Researcher: The target is a DUF7768 domain-containing protein: MQSKLCYICSPYRGDIERNTEYARELTRIALDCGYTPITPHLYLTQVLNEEDQEQREKGMAAGTELLKHCRYIFIGSRYGISEGMLAEIQIALEEGITELAQEKGGLVEVYGGQQA

The starting minibinder is: SEAKAKQEKKDTAKEADYLPVFKNMDEMIAKLQRKVDAETSGRDKDFLRRQRQRFIEKREMNAELFPEFLAARAAYRAQ

A model of the two together, with the target as the first chain:
Amino acid sequence: MQSKLCYICSPYRGDIERNTEYARELTRIALDCGYTPITPHLYLTQVLNEEDQEQREKGMAAGTELLKHCRYIFIGSRYGISEGMLAEIQIALEEGITELAQEKGGLVEVYGGQQA
Amino acid sequence: SEAKAKQEKKDTAKEADYLPVFKNMDEMIAKLQRKVDAETSGRDKDFLRRQRQRFIEKREMNAELFPEFLAARAAYRAQ
């Protein structure tokens, strides 16, 4: 069975209310397009204090593990690329995870499609 | 109210939070160019060029969101 896991890469720090609503929007788009969205900062931040460095590092490590199990990454750049997002994008490039971009009518693969 | 809203947005998106990101994006773009230059397969070279171009587009979107410190950096780089 081929994975449809899609990591939702979007900001959290800064305007948390705005960024959380944006993450929900991106998650819904991926779901409506037939992917299985993985959006860790929608739930990990419910149990972690981001201002505590150890807890922030735990959340980032958990998110990285989830990202490495995804076949796709959907990058929401409406409000810019944050430091955390850039780290995730670098991991996706290293792991060969395929970027999905939103176009008219859905999501399309950007980096030349699957290699395996 | 508009001036207040702009001040709050500026306070939320501090320059210090985005300077490292901008610098790291430029380093990643340079790294992708080196990968393009080293790649011998035409198909793989085209793939790397698309990755680089998409990343440049992401950097440009960041620049549009935070023009005040990008403008200062662009003036410095134009040396």

All structures and binding effects here are computed predictions, not measurements.

Binder Asn24 rests against target Leu86, and binder Met25 against target Ile81 and Leu86. Would the binder bind better or worse after p.Asn24Phe with p.Met25Val?

Modeller: Worse, by prediction. The design has no reliable placement on the target. Valine may be too short to replace methionine, or phenylalanine too bulky, but the effects can't be separated.

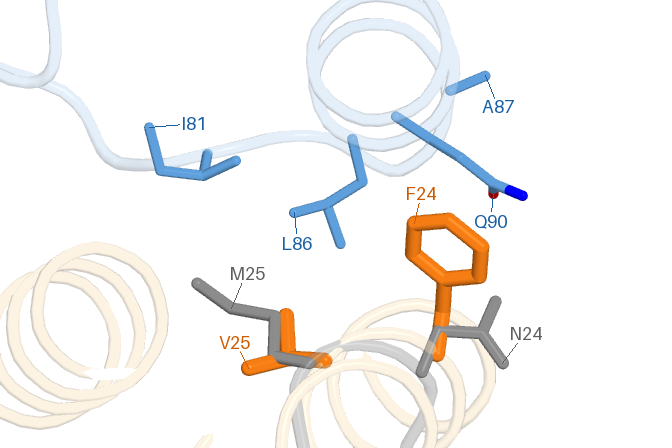
Binder p.Asn24Phe and p.Met25Val, with old side chains gray, new ones orange, and target Ile81, Leu86 and Gln90 blue. Throughout, dashed lines are the polar contacts of just the one model drawn; the text goes by what most predictions agree on, which may be fewer bonds.

Researcher: Binder Asn62 sits against target Gly80 and Ile81, hydrogen-bonding to the latter's backbone. Is binding lower or higher after p.Asn62Tyr?

Modeller: Lower, as modelled, so the start remains the running best. No dependable pose emerges. Tyrosine probably can't reproduce the small amide's close approach to the backbone.

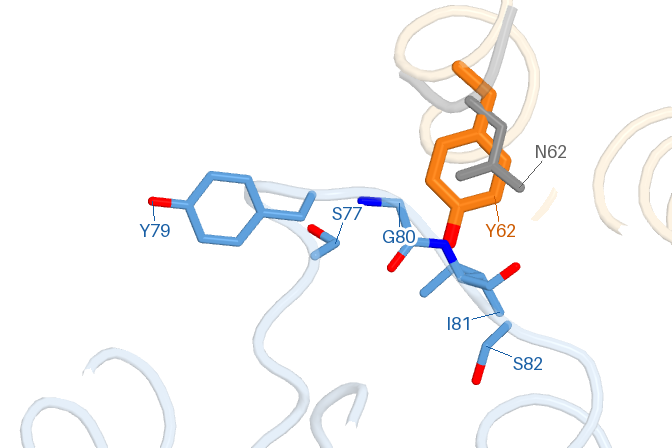
Binder p.Asn62Tyr, overlaid on the earlier pose, beside target Gly80 and Ile81.

Researcher: Binder Arg50 has no stable target contact, while binder Phe55 lies on target Leu86 and Ile89. p.Arg50Lys with p.Phe55Ile: keep or toss?

Modeller: Keep; predicted binding improves greatly, making this the running best. The binder shifts: its Ile55 meets target Leu93, its Lys50 grazes target Tyr111, and its Lys58 gains target Ile89, though its Phe47 leaves target Gly112. Losing the ring may let the second helix settle better, but neither mutation is tested alone.

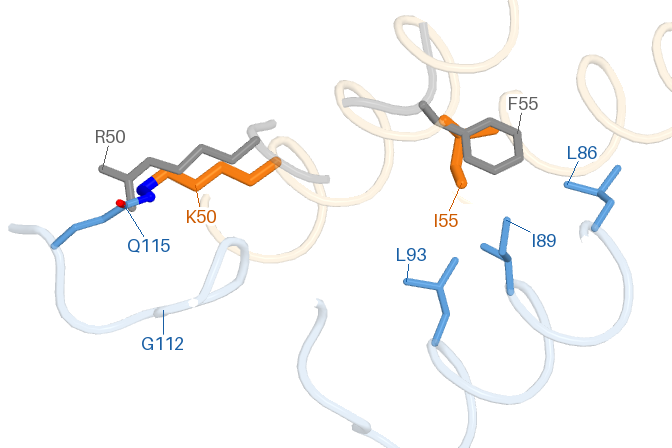
Binder p.Arg50Lys and p.Phe55Ile with target Leu86, Ile89, Leu93 and Gly112.

Researcher: With its Ile55 now on target Leu93, would the binder do better or worse after p.Ile55Met?

Modeller: Worse, the prediction says. Methionine meets target Leu86 instead, and binder Phe66 gains target Tyr79 and Gly80. A compact, branched side chain may suit this target helix better than methionine or phenylalanine.

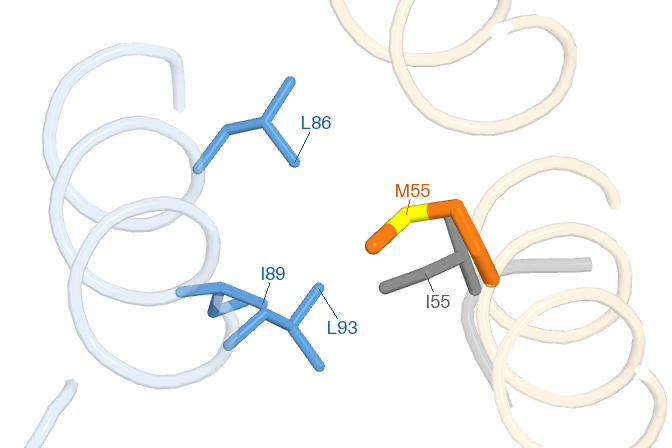
Binder p.Ile55Met with target Leu86, Ile89 and Leu93.

Researcher: Binder Leu65 leans on Tyr79 in a target loop. Is binding lower or higher after p.Leu65Trp?

Modeller: Lower, as computed. Tryptophan only brushes that tyrosine, perhaps being too large to nestle against it. A new salt bridge from binder Lys31 to target Glu94 doesn't compensate.

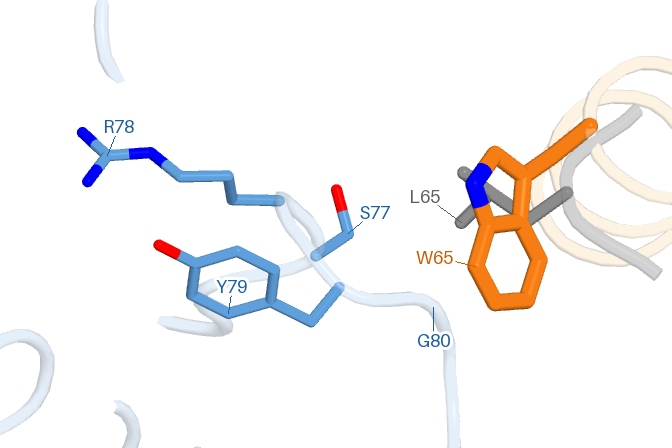
Binder p.Leu65Trp beside target Ser77, Arg78, Tyr79 and Gly80.

Researcher: Binder Arg54 and Lys58 both form salt bridges with target Glu99. The arginine also contacts target Val110 and Tyr111, the lysine target Ile75, Ile81 and Ile89. p.Arg54Ala with p.Lys58Tyr: keep or toss?

Modeller: Toss; predicted binding worsens sharply, with no trustworthy pose. Removing both positive charges likely leaves the glutamate unpaired and disrupts the surrounding packing.

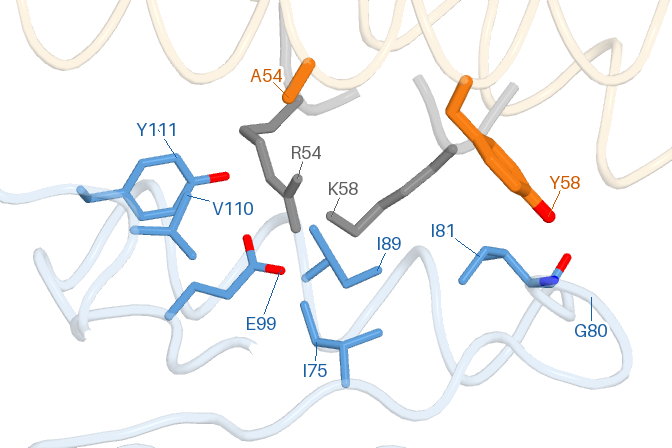
Binder p.Arg54Ala and p.Lys58Tyr, overlaid on the earlier pose, with target Ile75, Ile81, Glu99 and Val110.

Researcher: Binder Asn24 now only skims target Glu83 and Leu86. Would binding be better or worse after p.Asn24Thr?

Modeller: Neither; it is predicted to be similar, so the running best stands. Threonine sits against target Leu86, but that small hydrophobic contact seems to add little.

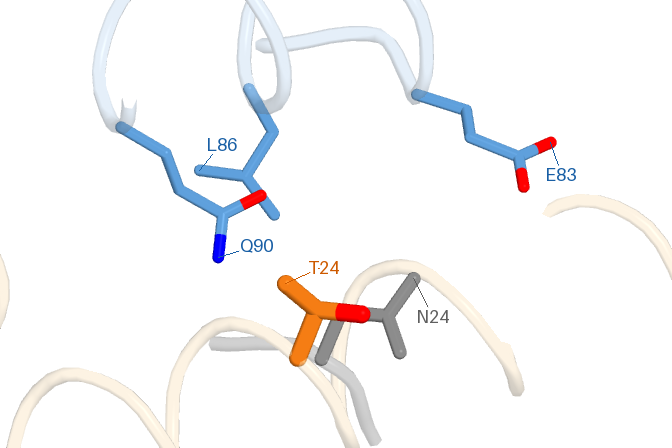
Binder p.Asn24Thr near target Glu83, Leu86 and Gln90.

Researcher: Is binding lower or higher if p.Asn24Thr comes with p.Arg54Ala, replacing the arginine that contacts target Glu99, Val110 and Tyr111?

Modeller: Lower, by prediction. Threonine again meets target Leu86, and binder Phe66 gains target Gly80, but alanine scarcely reaches target Glu99. Since p.Asn24Thr alone is neutral, the arginine's lost salt bridge and packing are the likely cause.

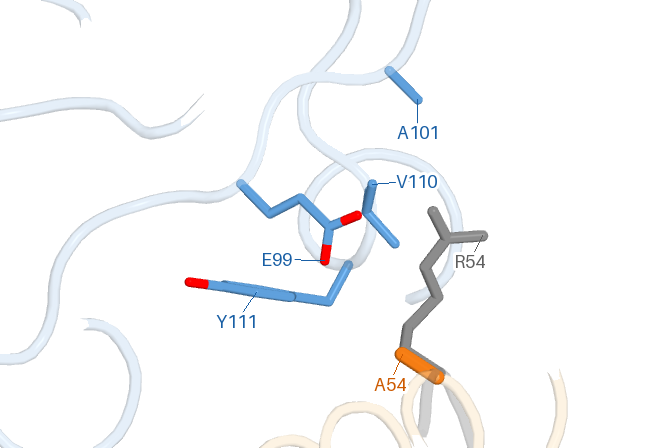
Binder p.Arg54Ala with target Glu99, Val110 and Tyr111.

Researcher: Back to binder Asn62, hydrogen-bonded to the backbone of target Ile81. p.Asn62Trp: keep or toss?

Modeller: Toss; modelled binding is far worse, and the binder's placement becomes uncertain. Like tyrosine, tryptophan probably crowds the loop and forfeits the hydrogen bond.

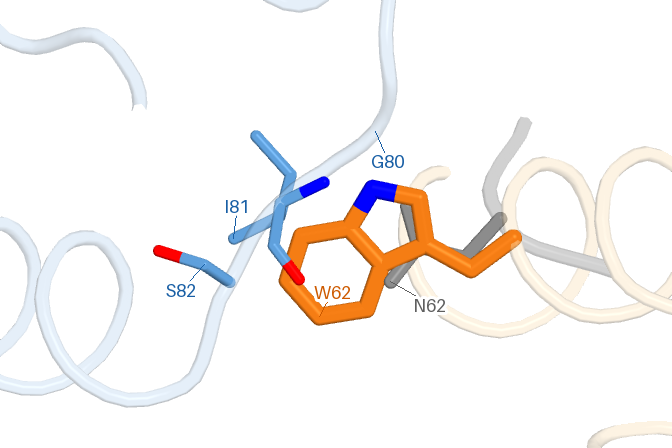
Binder p.Asn62Trp, overlaid on the earlier pose, beside target Gly80, Ile81 and Ser82.

Researcher: Tyr18, on the binder's first helix, lies against target Ile81 and Ser82. Would the binder bind better or worse after p.Tyr18Met?

Modeller: Neither; similar binding is expected, and tyrosine stays. Methionine makes only glancing contact with target Ile81, suggesting that the ring's packing contributes little.

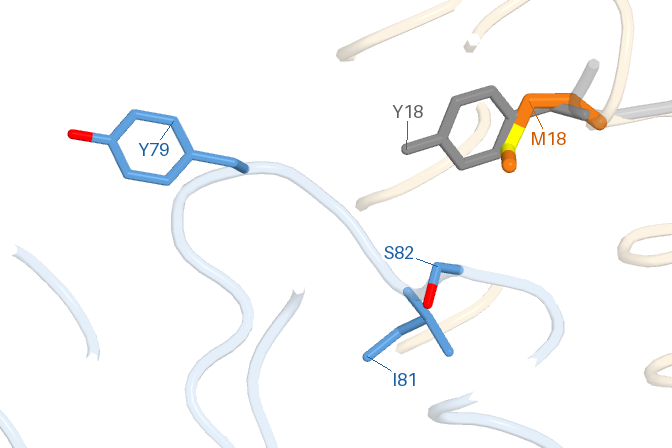
Binder p.Tyr18Met near target Tyr79, Ile81 and Ser82.

Researcher: Binder Asp17 has no lasting target contact, and binder Phe47 rests on target Tyr111. Is binding lower or higher after p.Asp17Glu with p.Phe47Arg?

Modeller: Higher, as predicted, and this becomes the running best. Binder Glu17 lies against target Arg13 in a salt bridge, and its backbone hydrogen-bonds to that of target Glu83. Binder Arg47 retains the tyrosine contact. Glutamate's longer reach may help, though the credit belongs to the pair.

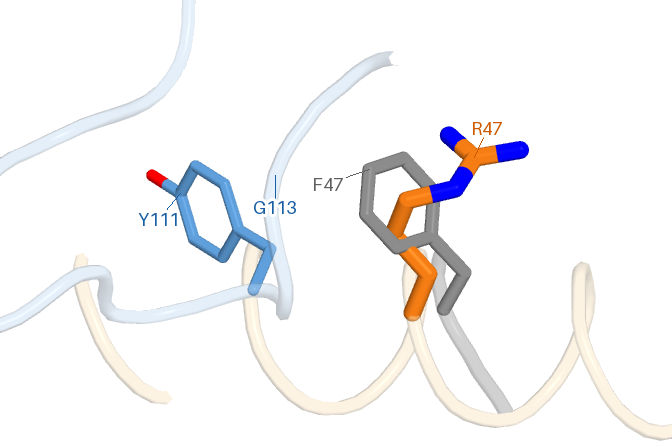
Binder p.Phe47Arg beside target Tyr111 and Gly113.

Researcher: In this design, binder Asn62 still contacts target Gly80 and bonds to the backbone of target Ile81. p.Asn62Tyr here: keep or toss?

Modeller: Toss; computed binding falls steeply, again without a reliable pose. The gains elsewhere apparently make no room for a ring against this loop.

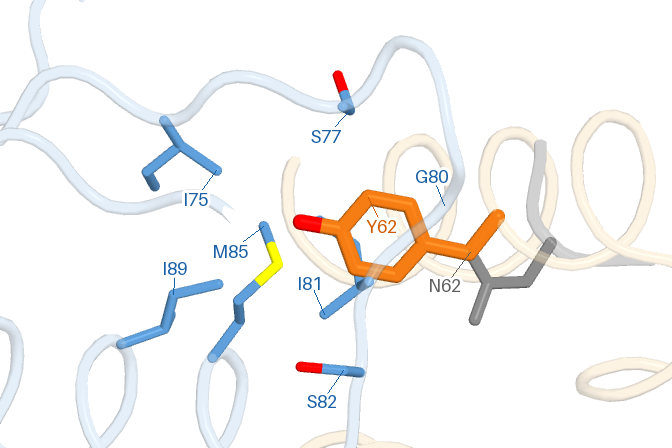
Binder p.Asn62Tyr, overlaid on the earlier pose, with target Gly80, Ile81, Ser82 and Met85.

Researcher: Binder Pro20 touches Glu83 on a target helix. Would binding be better or worse after p.Pro20Arg?

Modeller: Better, by prediction, so it joins the running best. Arginine keeps the contact and adds a salt bridge to that glutamate. Binder Glu17 also settles against it and hydrogen-bonds to its backbone, despite their like charges. Charge pairing probably helps, and replacing proline may steady the binder's first helix.

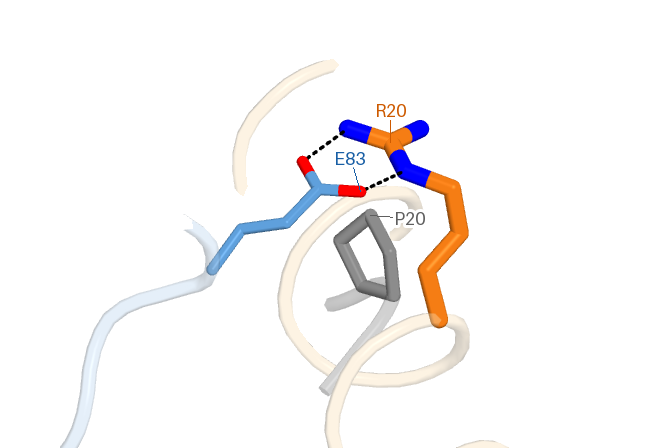
Binder p.Pro20Arg beside target Glu83.

Researcher: Binder Phe66 lightly brushes target Tyr79 and Gly80. Is binding lower or higher after p.Phe66Leu?

Modeller: Higher, as modelled, giving a new running best. Leucine has no persistent contact with the target, so the contacts don't explain the gain.

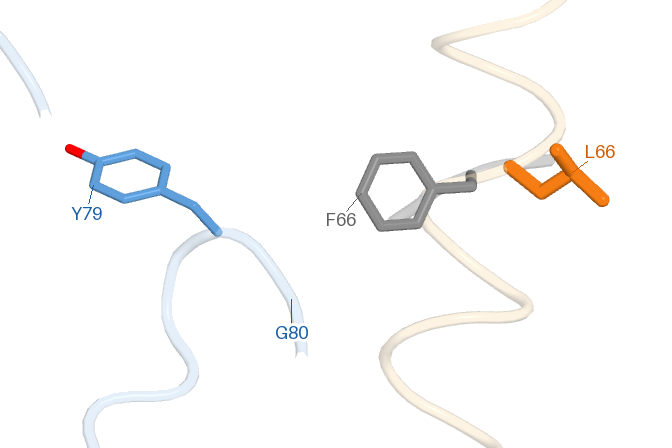
Binder p.Phe66Leu with target Tyr79 and Gly80.

Researcher: Binder Lys58 lies across target Ile75, Ile81 and Ile89 and pairs with target Glu99. Binder Met61 touches target Ser77. p.Lys58Thr with p.Met61Gln: keep or toss?

Modeller: Toss; predicted binding is much weaker. Glutamine stays against the serine and hydrogen-bonds to its side chain and backbone, but threonine retains only target Ile81. Binder Arg54 leaves target Val110 and leans on target Glu99. Losing lysine's charge and reach probably outweighs the new bonds, though neither mutation is isolated.

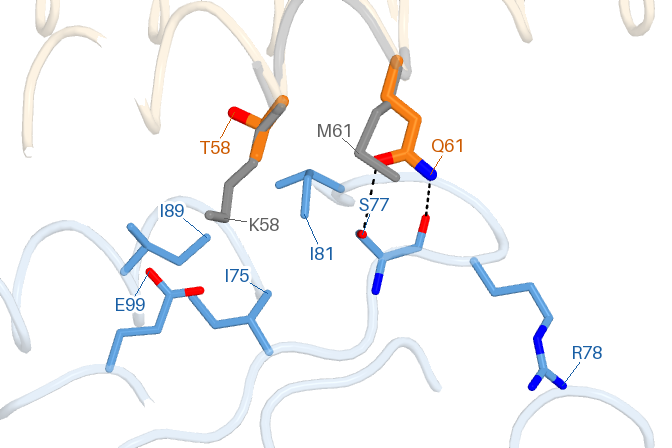
Binder p.Lys58Thr and p.Met61Gln with target Ile75, Ser77, Ile81, Ile89 and Glu99.

Researcher: Binder Arg43 just reaches target Gln114 and Gln115, and binder Lys50 now rests on target Tyr111. Would binding be better or worse after p.Arg43Glu with p.Lys50Arg?

Modeller: Neither; the prediction is about the same, and the running best stays. Binder Glu43 makes no consistent target contact, while binder Arg50 keeps the tyrosine. Presumably the glutamine contacts are marginal, and either long, positive side chain can lie on the ring.

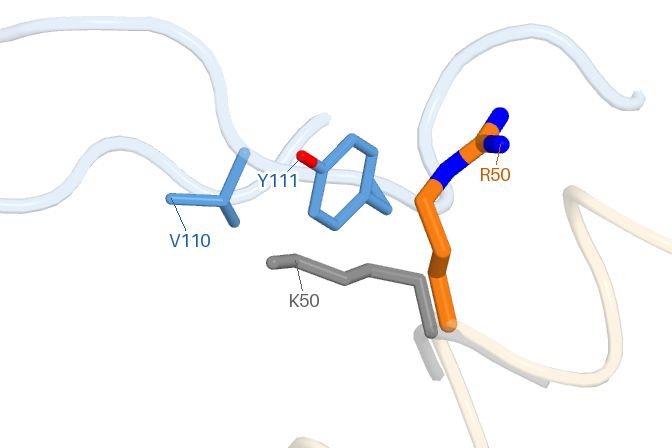
Binder p.Lys50Arg near target Val110 and Tyr111.

Researcher: Which design ranks best overall?

Modeller: The one carrying p.Asp17Glu, p.Pro20Arg, p.Phe47Arg, p.Arg50Lys, p.Phe55Ile and p.Phe66Leu. It is predicted to bind far better than the start, with a confidently modelled interface.

Its sequence is: SEAKAKQEKKDTAKEAEYLRVFKNMDEMIAKLQRKVDAETSGRDKDRLRKQRQRIIEKREMNAELLPEFLAARAAYRAQ

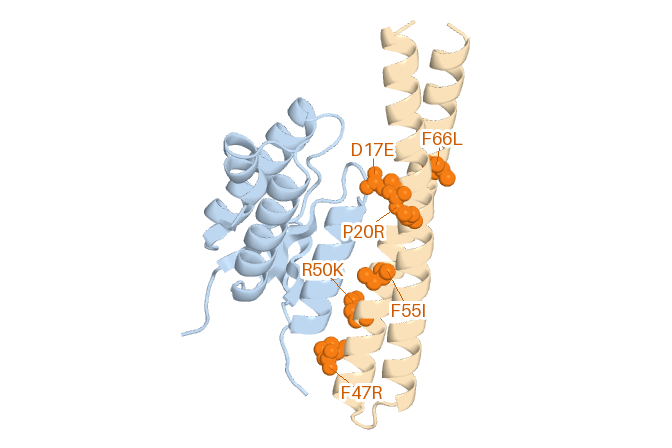
The whole final complex, with the target pale blue, the binder pale orange, and side chains that differ from the start as orange spheres.

Researcher: What does this target want from a binder?

Modeller: On the binder's second helix, the predictions favor long, positive side chains at 54 and 58, which pair with Glu99 on a target strand while covering nearby hydrophobic residues. They favor a small amide at 62 for the backbone of target Ile81, and leucine at 65 against target Tyr79. Binder Arg47, Lys50 and Gln51 gather around target Tyr111. Isoleucine at 55 and leucine at 66 are preferred, although neither is a steady contact in the final complex.

On the first helix, they favor arginine at 20, with glutamate at 17 alongside, facing target Glu83. Binder Met25 and Met28 supply hydrophobic packing on target Leu86, while positions 18 and 24 tolerate some change.

The predictions argue against aromatic rings at binder position 62, tryptophan at 65, methionine at 55, and stripping the positive charge and reach from 54 or 58.